The target was a STAS domain-containing protein from Candidatus Muproteobacteria: MDSVRAKRRAGETKLVLDSVLDVSRAQALYRTLDQALGQSAPIVMDGSRVERVDTAAVQMLAAFGRAAHERGLKLKWQAPSAALRQAVDLLGLGAMCGFEA

The starting nanobody, numbered sequentially along the chain, was: DVQLVESGGGLVQPGGSLRLSCAASGDIFSIYFMGWYRQAPGKQRELVATIFKNGVILYADSVKGRFTISRDNAKNTVYLQMNSLRPEDTAVYYCNALVLSRSGKPGNYWGQGTLVTVSS

All structures and binding outcomes here are in silico predictions, not measurements.

## Step 1: K53G and V56T

With K53G and V56T together in CDR2, the nanobody was predicted to bind more weakly than the starting design. Position 53 only grazed target Y30, before and after. V56 had rested against target A63 and R66, whereas the more polar threonine kept only A63. That loss may have mattered, but the mutations were not separated, and neither was kept.

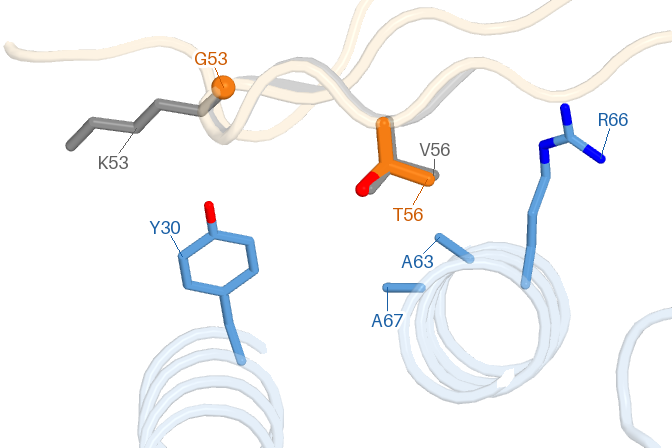
K53G and V56T near target Y30, A63 and R66, with old side chains in gray, new ones in orange and target residues in blue. Only one of the repeated predictions is pictured each time, with dashes for its possible hydrogen bonds; some don't hold up in repeat predictions, and the text doesn't count them.

## Step 2: F33V

F33V, in CDR1, came out far behind in the prediction. The phenylalanine had lain against target A56 and Q59, and with valine no reliable binding pose emerged. Removing the ring probably took away an important support, so the starting design remained the incumbent.

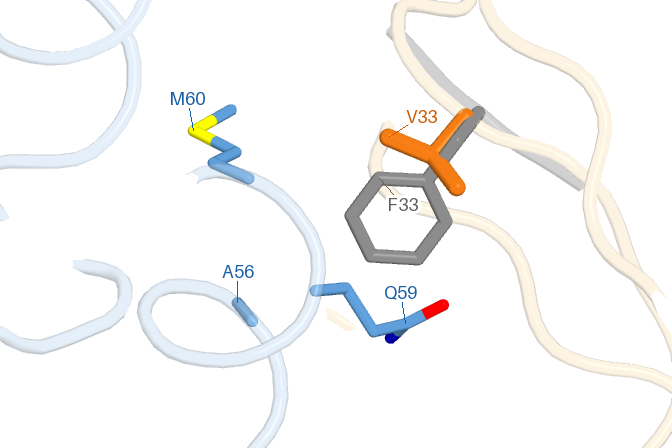
F33V beside target A56, Q59 and M60.

## Step 3: T50Q

The CDR2 mutation T50Q was predicted to impair binding and was dropped. Glutamine preserved threonine's hydrogen bond to target Q59 and added packing against it, while new contacts appeared elsewhere with target Y30, M60 and M96. These gains do not explain the setback.

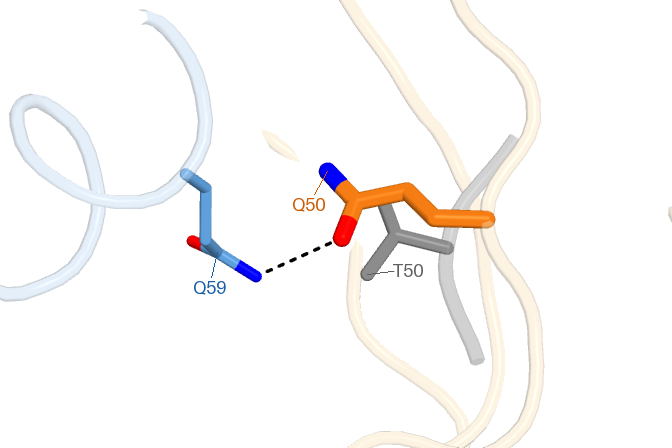
T50Q next to target Q59.

## Step 4: I57D

I57D, also in CDR2, left predicted binding essentially unchanged. The backbone hydrogen bond to target R66 survived, and aspartate added a salt bridge to the same arginine. Such a bridge may barely repay the cost of pulling water off both charges. The incumbent stayed.

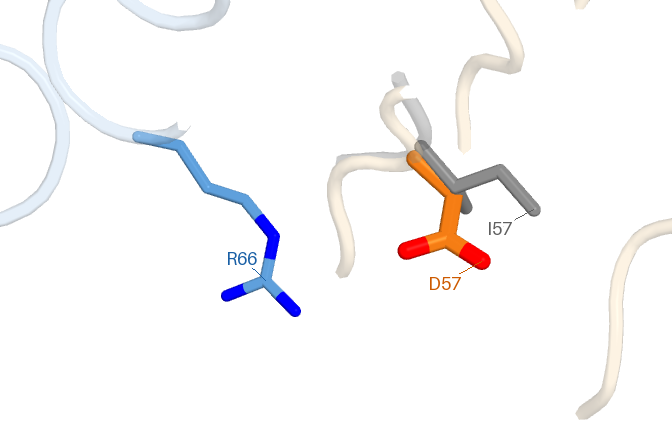
I57D next to target R66.

## Step 5: F52L

F52L in CDR2 was predicted to improve binding. Phenylalanine had contacted target Q59, M60 and A63, while leucine kept A63 and met the aromatic Y30 and F64 instead. Nearby, binder Y32 gained a hydrogen bond to target Q27, F33 reached target M60, and K53 settled against target Y30. The smaller, more flexible side chain seemingly let both loops seat better, and this design became the incumbent.

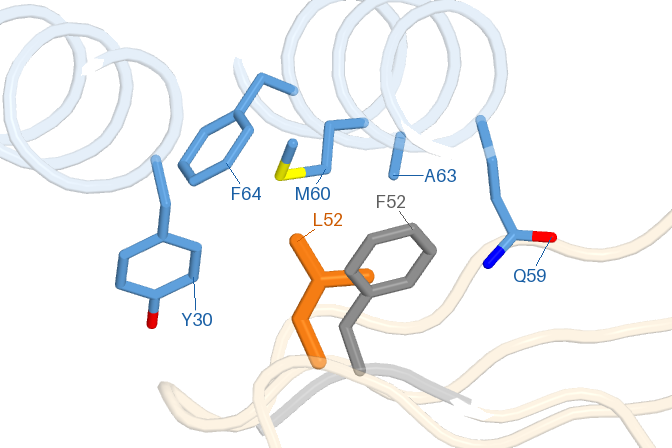
F52L among target Y30, Q59, M60, A63 and F64.

## Step 6: L58I

The CDR2 variant L58I was predicted to bind much more weakly and was discarded. Leucine had nestled among target A62, A63, R66 and M96, and isoleucine lost A62. The hydrogen bonds from binder Y32 to target Q27 and from binder N108 to target T55 also disappeared. Since the two residues are isomers, branching closer to the backbone probably spoiled the fit.

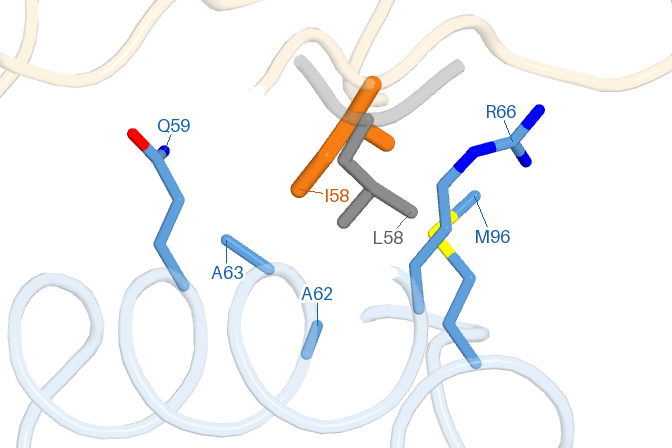
L58I with target A62, A63, R66 and M96.

## Step 7: F33V

On the L52 incumbent, F33V was predicted to impair binding severely. Valine touched target Q59 and M60 but could not reach A56 as the ring had, and binder K53 came away from target Y30. Extra CDR3 contacts with target V23 and Q27 did not compensate. Losses in both backgrounds suggested that this site needed a large side chain, and F33 stayed.

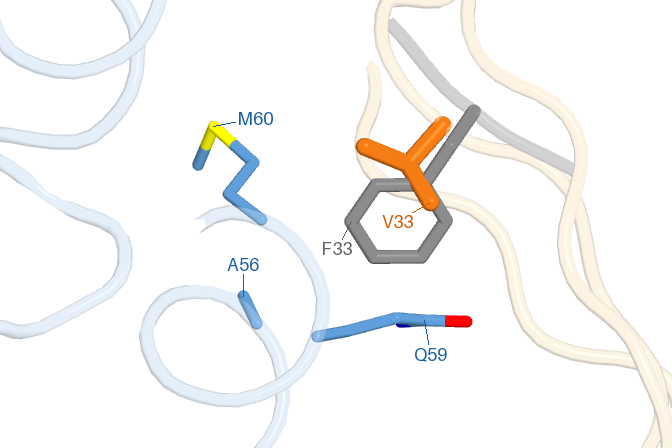
F33V alongside target A56, Q59 and M60.

## Step 8: L100F

L100F in CDR3 fell far behind the incumbent in the prediction and was not kept. Leucine had only brushed target Q27, whereas phenylalanine leaned on it, and framework Y37 lost its packing against target Q59. The ring may have traded a central contact for a peripheral one, though that hardly accounts for so large a drop.

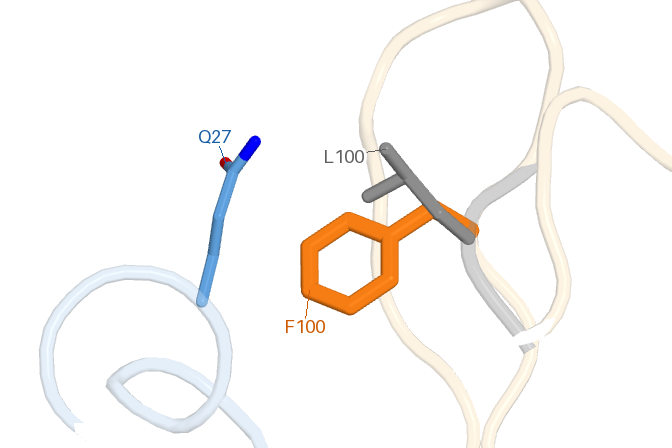
L100F beside target Q27.

## Step 9: L52V

L52V was predicted to weaken binding. Valine retained target Y30 but lost A63 and F64, and the hydrogen bonds from binder Y32 to target Q27 and from binder N108 to target T55 went too. It was apparently too short to span the site, so leucine stayed.

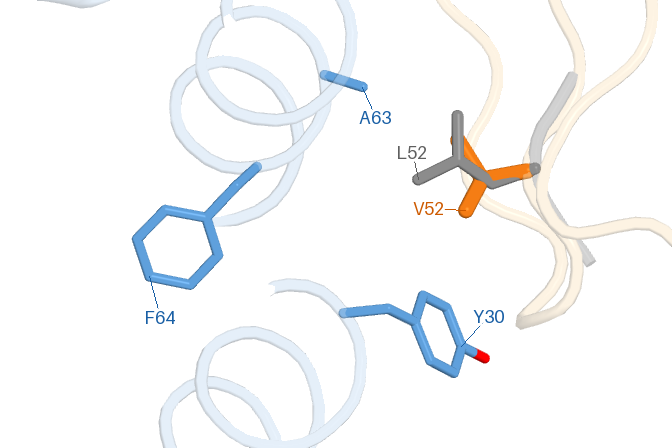
L52V facing target Y30, A63 and F64.

## Step 10: N108L

With N108L in CDR3, the nanobody was predicted to bind more tightly. Asparagine's hydrogen bond to target T55 gave way to leucine packing against T55 and A56. In the framework, W110 also met target T55, and L47 met target Q59. Covering this small, methyl-bearing patch was probably worth more than the hydrogen bond. L108 joined L52 in the incumbent.

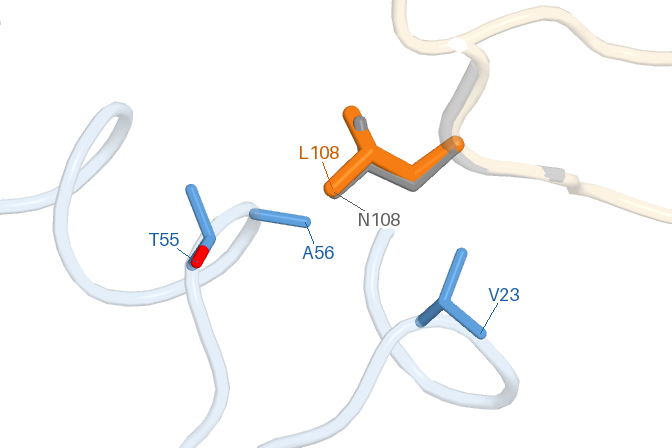
N108L near target V23, T55 and A56.

## Step 11: L52A and L58F

Combining L52A and L58F in CDR2 put the design far behind in the prediction. No dependable pose was found, so new contacts could not be assessed. Alanine may have left a gap beside target Y30, A63 and F64, or phenylalanine may have crowded the site around target A62 and M96. Neither could be singled out, and both leucines stayed.

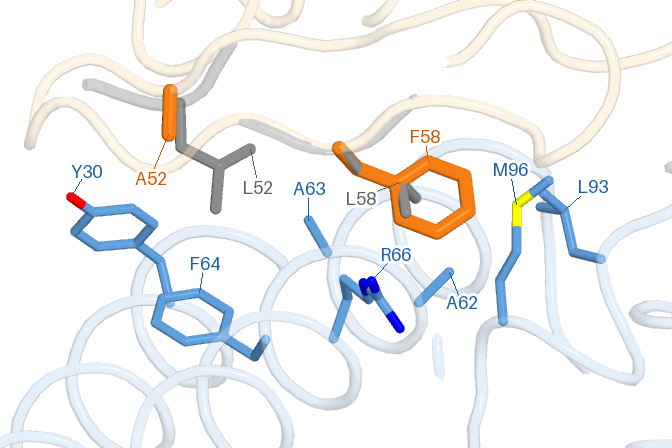
L52A and L58F laid onto the earlier design's pose, near target Y30, A62, A63, F64, R66 and M96.

## Step 12: L52F

The reversion L52F was predicted to bind much more weakly than the incumbent and was rejected. The ring returned to target Q59, M60 and A63, abandoning Y30 and F64. Binder Y32 lost its hydrogen bond to target Q27, and F33 lost target M60. This mirrored step 5 and suggested that leucine's shape helped position its neighbors.

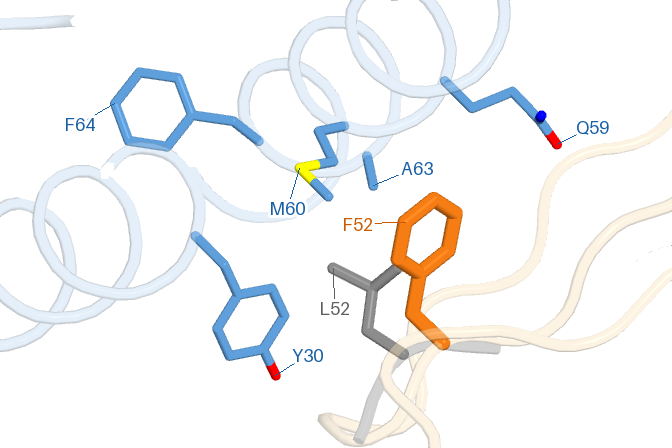
L52F amid target Y30, Q59, M60, A63 and F64.

## Step 13: L108I

L108I came out behind in the prediction. Isoleucine held on to target A56 but lost T55, and a new contact between binder L98 and target M60 did not make up the difference. Hydrophobicity alone seemed insufficient here, and leucine was retained.

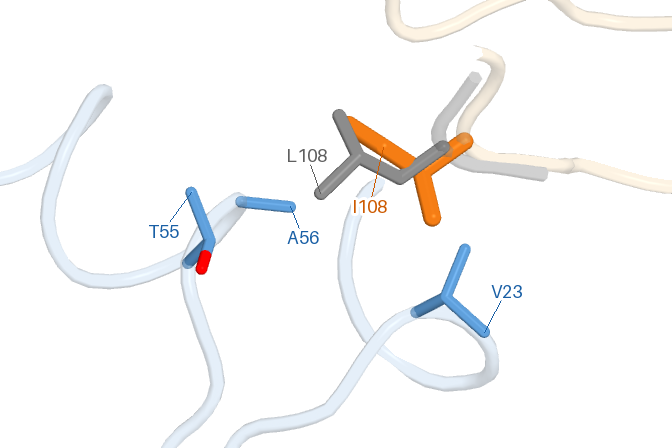
L108I close to target V23, T55 and A56.

## Step 14: V56I and P106M

Together, V56I in CDR2 and P106M in CDR3 were predicted to improve binding. In the incumbent, V56 touched target A63 and A67, and isoleucine added F64. P106 had sat on target V23 and S24, while methionine kept V23 and exchanged S24 for A26 and Q27. Both longer nonpolar side chains plausibly covered more of the helical surface, though their individual contributions were unknown. Both were carried forward.

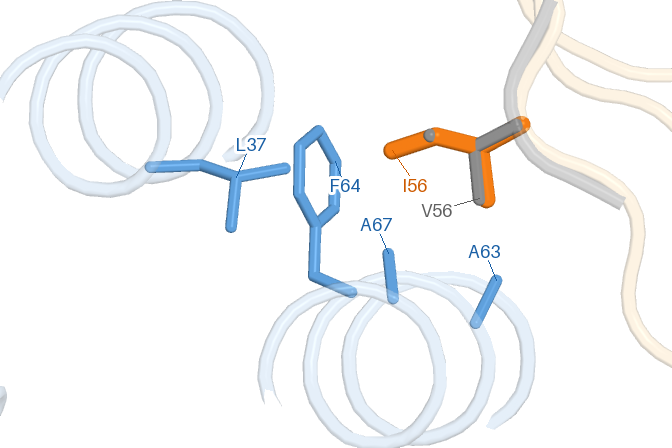
V56I near target L37, A63, F64 and A67.

## Step 15: Y59F

The binder's Y59F, at the end of CDR2, made no real difference to predicted binding. Either ring made only glancing contact with target M96, so the hydroxyl probably contributed little. Binder L98 lost its contact with target A56 without evident cost, and the incumbent stood.

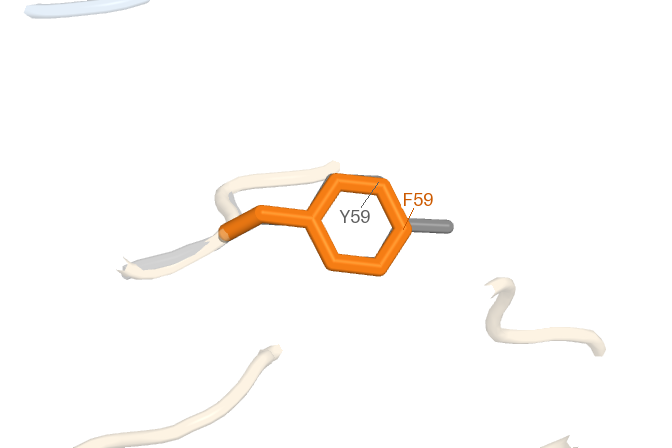
Y59F, with no target residue close enough to be drawn.

## Step 16: N96F and L108I

The CDR3 pair N96F and L108I was predicted to impair binding sharply and was dropped. Phenylalanine replaced asparagine's hydrogen bond to target Q59 with packing alone, and binder L47 and T50 stopped packing against that glutamine. I108 touched target V23 and A56 but again missed T55. L108I alone had cost less on an earlier incumbent, hinting that disturbing the partners of target Q59 added to the damage.

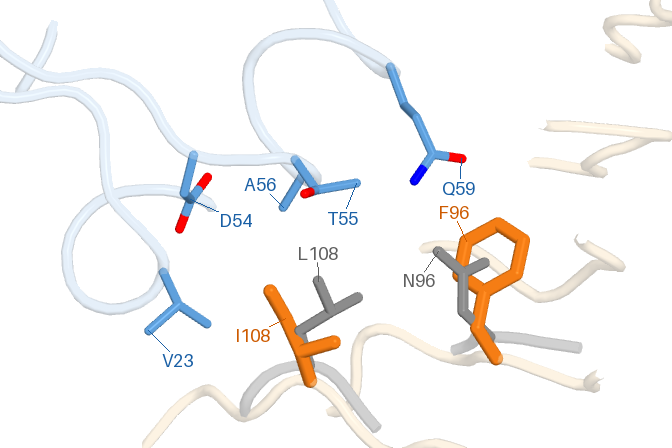
N96F and L108I near target V23, T55, A56 and Q59.

## Step 17: L58E

L58E led to much weaker predicted binding and was not adopted. Glutamate stayed against target A63, R66 and M96 but formed no salt bridge with the arginine and, like isoleucine, lost A62. Framework Q44 also let go of target L90. A poorer fit was the likely cause, perhaps compounded by an unpaired charge in a largely nonpolar site.

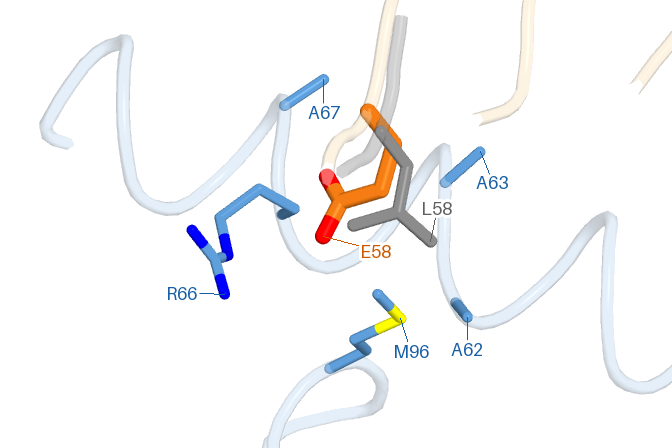
L58E among target A62, A63, R66 and M96.

## Step 18: N54Y

N54Y in CDR2 came out far behind in the prediction. Asparagine had hydrogen-bonded to target Y30 and D34, with a backbone hydrogen bond to Y30 as well, whereas tyrosine merely rested on Y30. Framework Q44 and W110 also lost target L90 and T55, respectively. The compact amide probably secured the loop in a way the ring could not, so N54 stayed.

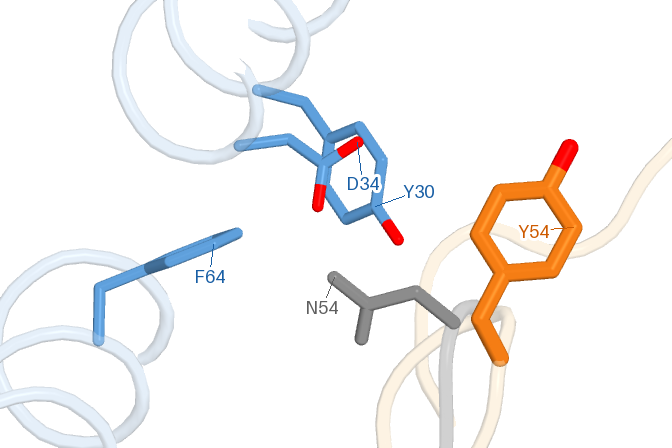
N54Y beside target Y30, D34 and F64.

## The resulting design

The best design came from step 14 and carried F52L, V56I, P106M and N108L. It had a confidently modelled interface and was predicted to bind much more tightly than the starting nanobody.

Its sequence was: DVQLVESGGGLVQPGGSLRLSCAASGDIFSIYFMGWYRQAPGKQRELVATILKNGIILYADSVKGRFTISRDNAKNTVYLQMNSLRPEDTAVYYCNALVLSRSGKMGLYWGQGTLVTVSS

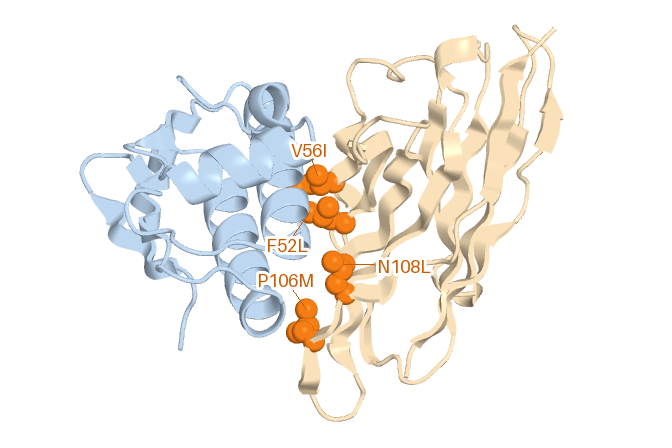
The final complex, with the target in pale blue, the binder in pale orange and side chains that differ from the start as orange spheres.

## What this target wants from a binder

The predictions favored closely fitted nonpolar side chains against the target's helices. Binder position 33 needed phenylalanine's bulk over target A56, Q59 and M60. Leucine was the best residue tried at position 52 (against target Y30, A63 and F64), at 58 (against target A62, A63, R66 and M96) and at 108 (against target T55 and A56). Binder I56 and M106 were favored as a pair.

The preferred design also kept specific polar partners: binder Y37, T50 and N96 for target Q59, binder N54 for target Y30 and D34, and binder Y32 for target Q27.

The predictions argued against shrinking F33, swapping those leucines for valine or isoleucine, putting a charge at 58, or adding rings at 52, 54, 100 and probably 96. Extra contacts did not guarantee a predicted gain, as the longer side chain at 50 and the salt bridge at 57 showed.